# Interface preferences of a nanobody against a YafO family toxin

The target is a YafO family toxin from a *Pseudomonas* type II toxin-antitoxin system. The site spans strands, loops and helices, and mixes charged side chains with small nonpolar patches.

Target sequence: MLPPYFGREAAYVRPQAAINAGLMHIHIAIPPTVFPEHRPQYDRTCPMGDPNGDAALVYTQGLYEEDRYSLIALLHPDAHARARRREIMDYLARVASRFRDKY

Starting nanobody sequence: QVQLVESGGGLAQAGGSLRLSCAASGRTFSIRYMAWFRQPPGKEREFVAAGGRKMVRTYYADSVKGRFTISRDNAKNTVYLQMNSLKPEDTAVYYCAAAENPAYYQSELYDYWGQGTQVTVSS

In silico complex, binder last:
Amino acid sequence: MLPPYFGREAAYVRPQAAINAGLMHIHIAIPPTVFPEHRPQYDRTCPMGDPNGDAALVYTQGLYEEDRYSLIALLHPDAHARARRREIMDYLARVASRFRDKY
Amino acid sequence: QVQLVESGGGLAQAGGSLRLSCAASGRTFSIRYMAWFRQPPGKEREFVAAGGRKMVRTYYADSVKGRFTISRDNAKNTVYLQMNSLKPEDTAVYYCAAAENPAYYQSELYDYWGQGTQVTVSS
Repeated sequence: MLPPYFGREAAYVRPQAAINAGLMHIHIAIPPTVFPEHRPQYDRTCPMGDPNGDAALVYTQGLYEEDRYSLIALLHPDAHARARRREIMDYLARVASRFRDKY
Repeated sequence: QVQLVESGGGLAQAGGSLRLSCAASGRTFSIRYMAWFRQPPGKEREFVAAGGRKMVRTYYADSVKGRFTISRDNAKNTVYLQMNSLKPEDTAVYYCAAAENPAYYQSELYDYWGQGTQVTVSS
């Protein structure tokens, strides 16, 4: 069971480098932001119009050891906008790929 | 280069159980995630369940959580969906899908799809 400040998990669907690197993220409610209590975890997304309430923890799963994970970055504030920047996502994909080359 | 074939569908009574199978063949060593989706009559295809090769993390749609279980036999390259406490709204064509990278509920990230197997649940 996840803490109430963890939200929806998803894989990044762009750019292609992020897909190939298995980059994933989970939305995080950072105070004073909270997810509504009635909302199931997979429906908990951060608001697009509130940069300070928009956070995502970026991670990846091992290629060979599927129970091994790497926490790579916290995107905040404005996690959605940061994830649209190619230079950021390419760098995170490179970090994820180095982890997956080993694990 | 991967083929997926579903089986185990059919008619069930409400409250009953069915077990679906999806056999993978071809270049299966590249498959990391497998999932079940379903398409109810007249509705869009929706996510049911997913997991990786070891099933360390598994994911379920809220509508099936606690009733359906995804599992995997890697020696047979087969994924299963155990469906318990069936309801008429579970009536759908069930599709098996596979991906080379983590894909969760996001259908656009699944690279390979089966042809589907019909499940019909009567009251």

All structures and effects described here come from computation, not experiment. Residues are numbered sequentially along each chain, without an antibody numbering scheme. Initially, the binder's CDR1 lies against target Leu63, CDR2 reaches target Glu9, Glu66 and Asp67, and CDR3 covers the target's Arg8 to Ala11 strand and nearby Val13, Ile19 and Met24. Each variant modifies the running best, which is at first the starting nanobody.

## CDR1 and the far end of CDR3

The first variant, Y33R/L109F, is predicted to hurt binding severely. In the starting binder, Tyr33 only grazes target Gln61, while Leu109 rests against target Val13 and Ile19. The variant cannot be placed reliably on the target, so the effects of the new charge and the bulkier ring cannot be separated.

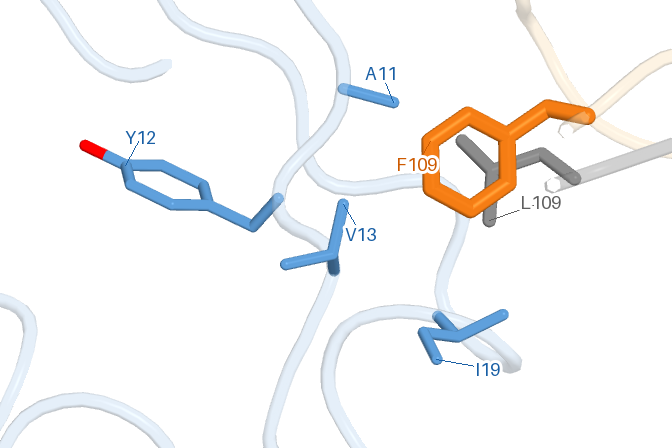
L109F beside target Val13 and Ile19, with the old side chain gray, the new one orange and target residues blue. Throughout, dashed lines are the polar contacts of just the one model drawn; the discussion ignores those that don't recur across predictions.

For Y33S/L109F, the predicted direction of binding is steeply downward. Again no dependable complex emerges. A small polar residue at binder position 33 fares like a long charged one, which could implicate either the missing tyrosine or the shared phenylalanine.

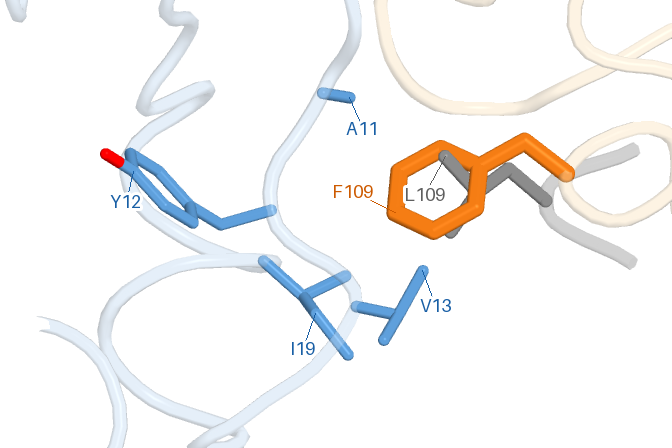
L109F with target Ala11, Tyr12, Val13 and Ile19.

## Around target Arg8, Glu9 and Gln61

Following R57D/Y105L, the target is expected to be bound far worse than by the running best. Binder Arg57 had formed a salt bridge with target Glu9, and binder Tyr105 had hydrogen-bonded to target Arg8 and the Glu9 backbone. Aspartate may repel Glu9 and leucine lacks a hydroxyl, but no trustworthy structure supports either explanation.

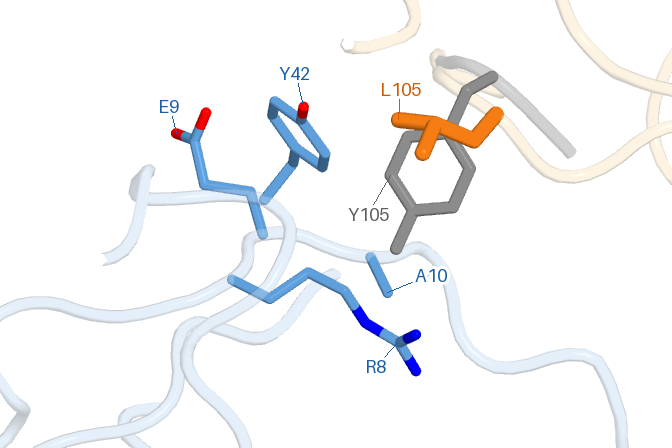
Y105L with target Arg8, Glu9, Ala10 and Tyr42.

Our model estimates that R57W boosts binding, and it becomes the running best. The salt bridge is lost, but tryptophan lies against target Gln61 and its backbone bonds to target Glu66. Binder Tyr33 and Val56 gain hydrogen bonds to Gln61 and Glu66 respectively, while binder Arg32 loses one to target Leu63. A closer fit along this loop apparently outweighs the charge pair.

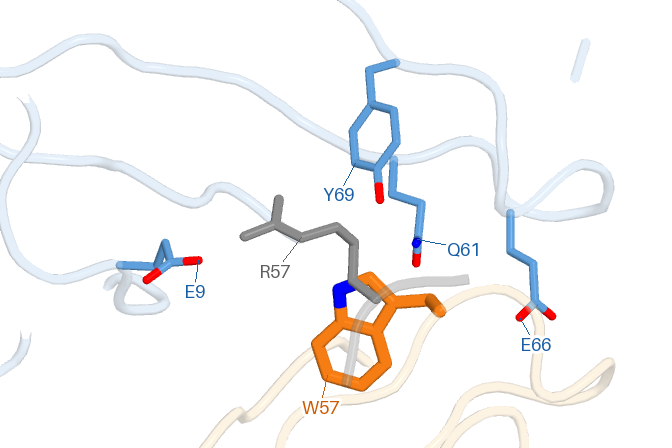
R57W among target Glu9, Gln61, Glu66 and Tyr69.

Consider Y105M/L109R, which is predicted to hurt binding greatly. It removes the aromatic ring from target Arg8 and brings a charge to the nonpolar patch of target Val13 and Ile19. Either could be costly, and the bound arrangement is unresolved.

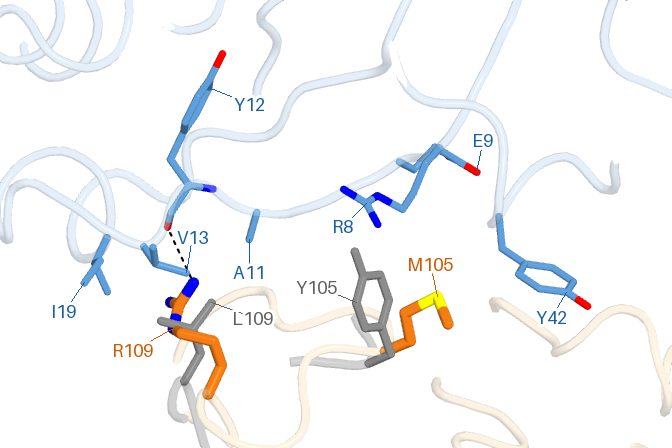
Y105M/L109R with target Arg8, Glu9, Val13 and Ile19.

With Y59I/Y104K, computed binding moves sharply downward. Binder Tyr59 had only brushed target Glu9, whereas binder Tyr104 had covered target Glu9, Ala10, Ala11 and Met24 and hydrogen-bonded to the target's own Tyr59. Lysine may suit this partly nonpolar surface poorly, although the variant has no reliable placement to show it.

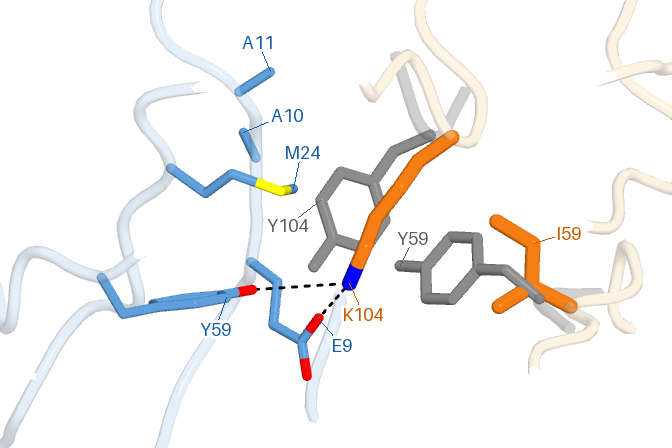
Y59I/Y104K with target Glu9, Ala10, Ala11, Met24 and Tyr59.

After W57R/Y105V, the target is expected to be bound much worse, and no convincing complex forms. Restoring arginine gives up the tryptophan against target Gln61 and leaves the starting nanobody with Y105V alone. Since that nanobody has a defined interface, valine appears to be a poor replacement for the ring beside target Arg8.

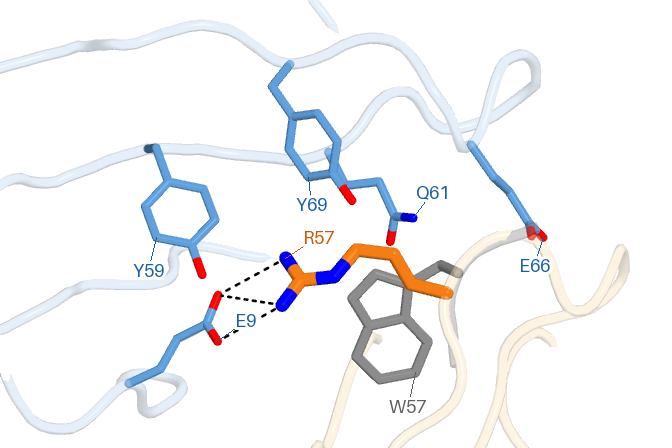
W57R among target Glu9, Gln61, Glu66 and Tyr69.

## CDR2 and the acidic residues

The model estimates that V56K/Y59K strengthens binding, and both substitutions are carried forward. Binder Lys56 keeps valine's contacts with target Glu66 and adds a salt bridge to target Asp67. Binder Lys59 turns a marginal contact with target Glu9 into another salt bridge, giving that acid a positive partner again. Charge complementarity is the likely reason, though neither lysine is tested alone.

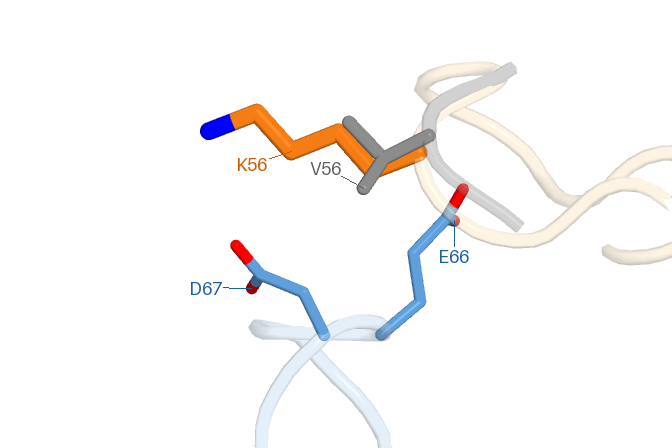
V56K beside target Glu66 and Asp67.

## CDR3 over target Met24, Val13 and Ile19

Y104I is predicted to leave binding about the same, and the running best stands. Isoleucine retains contact with target Glu9 and Met24 but gives up target Ala10 and the hydrogen bond to target Tyr59. The ring and hydroxyl therefore seem dispensable here.

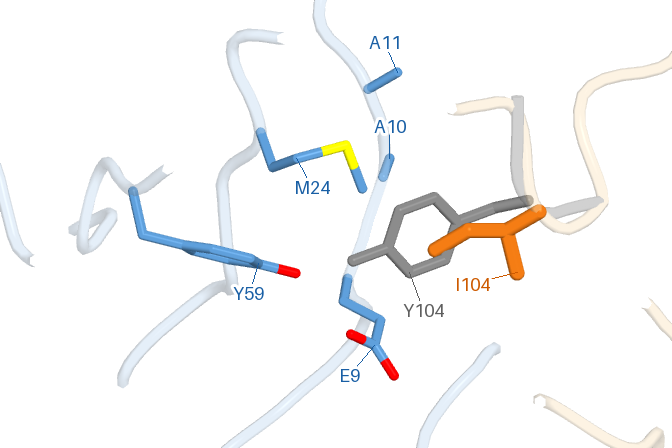
Y104I with target Glu9, Ala10, Met24 and Tyr59.

For P102L/L109F, predicted binding falls steeply. Binder Pro102 had sat against target Gly22 and Met24, and the variant finds no dependable position. Losing proline may loosen CDR3, while phenylalanine may crowd target Val13 and Ile19. L109F again accompanies a large decline, but never in isolation.

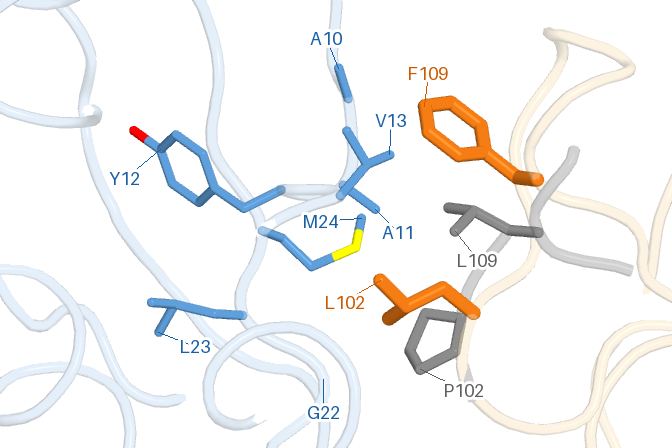
P102L/L109F with target Val13, Gly22 and Met24.

Following E100P/Y104I, the target is expected to be bound better, and this variant becomes the running best. Binder Ile104 again meets target Glu9 and Met24, and neither residue at binder position 100 makes a lasting contact. Neighbouring Asn101 gains a hydrogen bond to the backbone of target Ile19. Because Y104I alone is neutral, the gain points to proline, by itself or together with isoleucine, perhaps through stiffening of the loop.

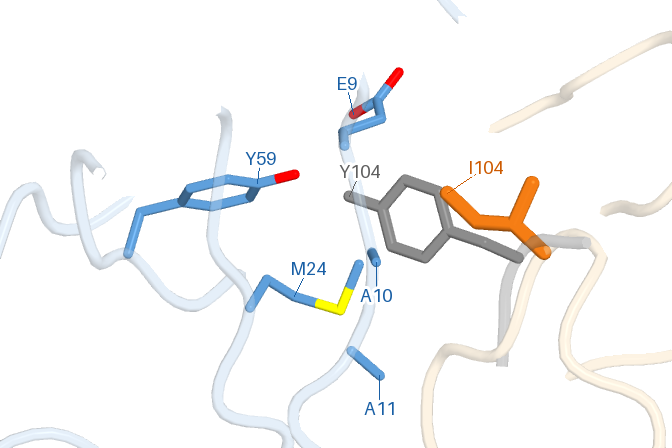
Y104I, from E100P/Y104I, with target Glu9, Ala10 and Met24.

Our model estimates that Y105F/L109I greatly diminishes binding. Phenylalanine lacks the hydroxyl available for bonding to target Arg8 and Glu9, and isoleucine changes the shape presented to target Val13 and Ile19. Both substitutions are conservative, and without a reliable complex the contacts cannot explain so large a loss.

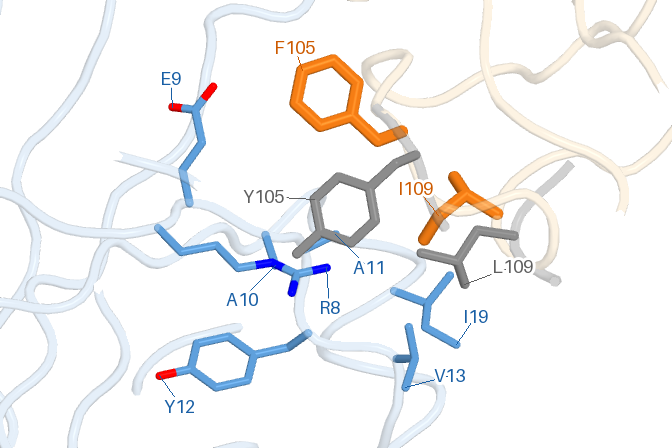
Y105F/L109I with target Arg8, Glu9, Val13 and Ile19.

## The target's Glu66 and Asp67 loop

Consider next Y33G/K56V, which is predicted to hurt binding badly. Glycine forfeits the tyrosine's packing and hydrogen bond with target Gln61, while valine still touches target Glu66 and Asp67 but cannot form the salt bridge. Binder Trp57 also loses Gln61 and its backbone bond to Glu66, suggesting that these contacts support one another.

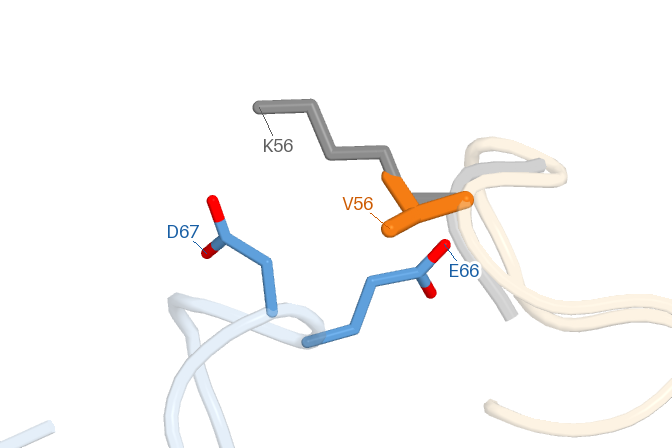
K56V beside target Glu66 and Asp67.

For K56R/Y105R, the computed direction of binding is downward. Binder Arg56 reproduces the lysine's contacts, including the salt bridge to target Asp67. Binder Arg105 leaves target Arg8 and Glu9 for target Tyr42, and binder Trp57 loses its hydrogen bond to target Gln61. Repulsion from Arg8 is plausible, although the substitutions are not separated.

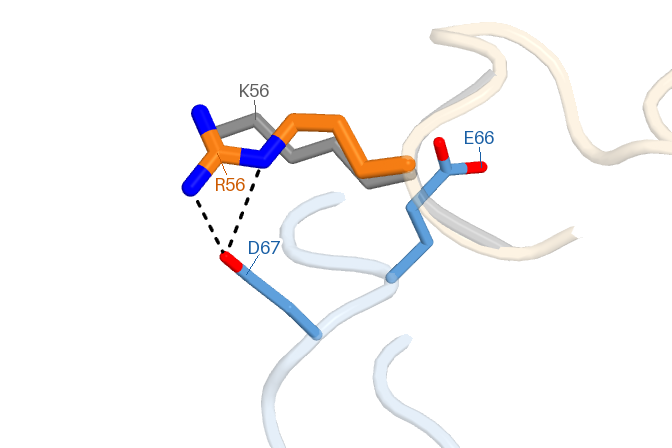
K56R beside target Glu66 and Asp67.

## CDR3 along the target's Arg8 strand

Following I104V, the target is expected to be bound worse than by the running best. Isoleucine had reached both target Glu9 and Met24, whereas valine, one carbon shorter, scarcely reaches Met24. The position evidently needs enough length to span the gap.

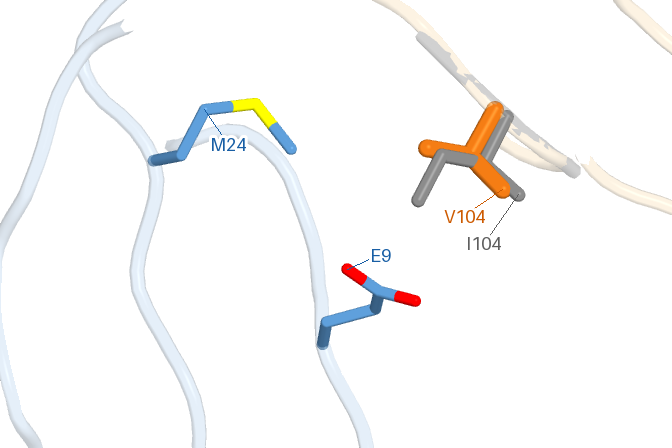
I104V with target Glu9 and Met24.

The model estimates that F29D/Y105F leaves binding essentially unchanged, and it is not retained. Binder position 29 makes no persistent contact in either form. Binder Phe105 loses the tyrosine's hydrogen bonds but lies against target Arg8 and Ala10, so the ring seems to matter more than the hydroxyl. This casts suspicion on L109I in the earlier Y105F/L109I variant.

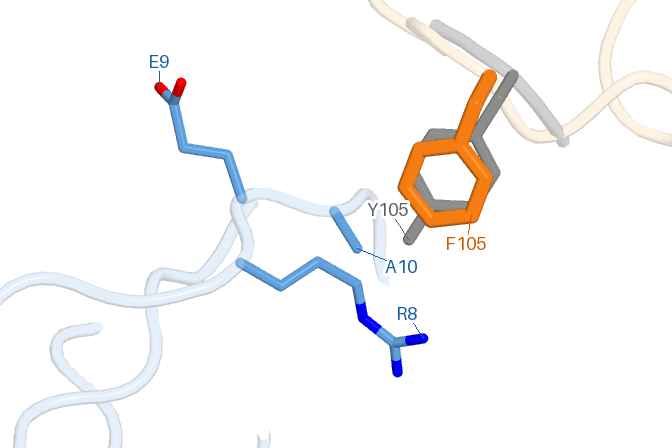
Y105F with target Arg8, Glu9 and Ala10.

R53K/Y105T is predicted to hurt binding severely, leaving the binder's placement uncertain. Binder Arg53 had bonded to target Glu66 through its backbone, which lysine could in principle also do. Threonine cannot supply a broad face to target Arg8 and is the likelier, though unproven, cause.

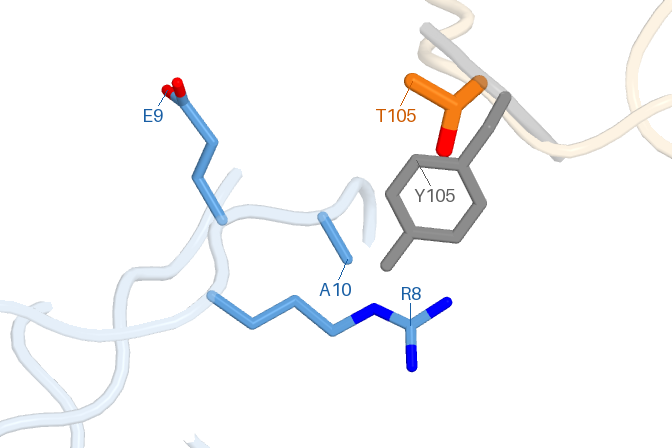
Y105T, overlaid on the running best's pose, with target Arg8, Glu9 and Ala10.

## CDR1 and the helical edge of the site

For F29D alone, predicted binding shows no clear movement, and the running best stays. Neither side chain engages the target steadily, and binder Tyr33 loses its packing against target Gln61 at no evident cost. This supports reading Y105F as roughly neutral too.

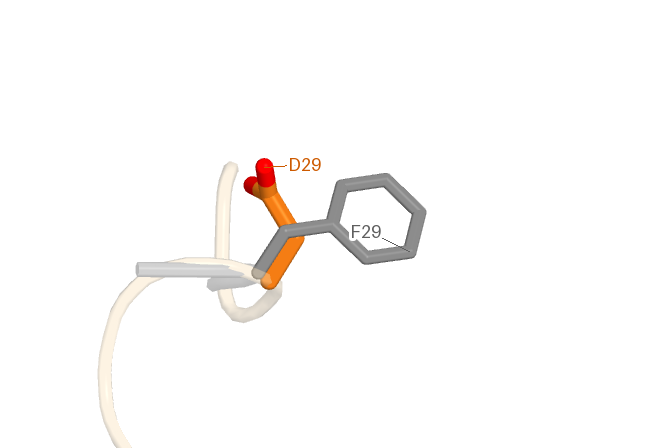
F29D, with no target residue near enough to draw.

After R32P/N101G, the target is expected to be bound worse. Binder Arg32 had leaned on target Leu63, while binder Asn101 had touched target Gly22 and hydrogen-bonded to target Arg100 and the Ile19 backbone. Neither replacement holds a contact, and binder Tyr33 loses its hydrogen bond to target Gln61. Either substitution could account for the decline.

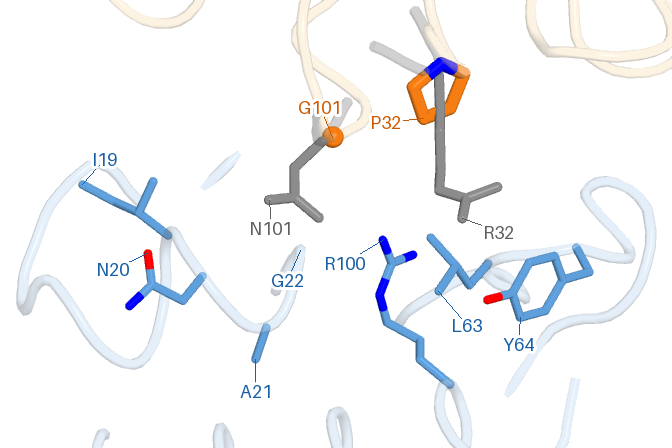
R32P/N101G with target Ile19, Gly22, Leu63 and Arg100.

## The interface as a whole

The best design overall carries V56K/R57W/Y59K/E100P/Y104I. It is predicted to bind far better than the starting nanobody, with moderate confidence in the modelled interface.

Final sequence: QVQLVESGGGLAQAGGSLRLSCAASGRTFSIRYMAWFRQPPGKEREFVAAGGRKMKWTKYADSVKGRFTISRDNAKNTVYLQMNSLKPEDTAVYYCAAAPNPAIYQSELYDYWGQGTQVTVSS

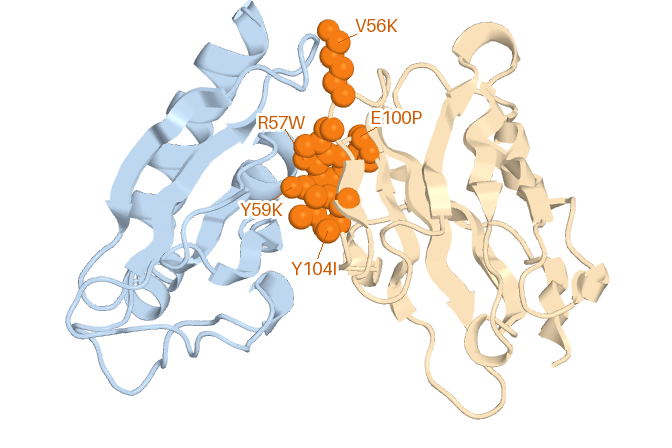
The final complex, with the target pale blue, the binder pale orange and side chains that differ from the start as orange spheres.

In CDR2, the predictions favor positive side chains at binder positions 56 and 59, facing target Asp67 and Glu9, and a backbone that hydrogen-bonds to target Glu66. They also favor binder Trp57 and Tyr33 together against target Gln61. In CDR3, they favor proline at 100, isoleucine or tyrosine at 104 to reach target Met24, and an aromatic ring at 105 beside target Arg8.

Binder Arg32, Asn101, Pro102 and especially Leu109 appear best retained, although the evidence comes only from paired substitutions. The predictions disfavor shortening position 104 to valine and removing the ring at 105. With less certainty, they also argue against replacing Tyr33, placing an acid at 57, or introducing positive charge at 104 or 109.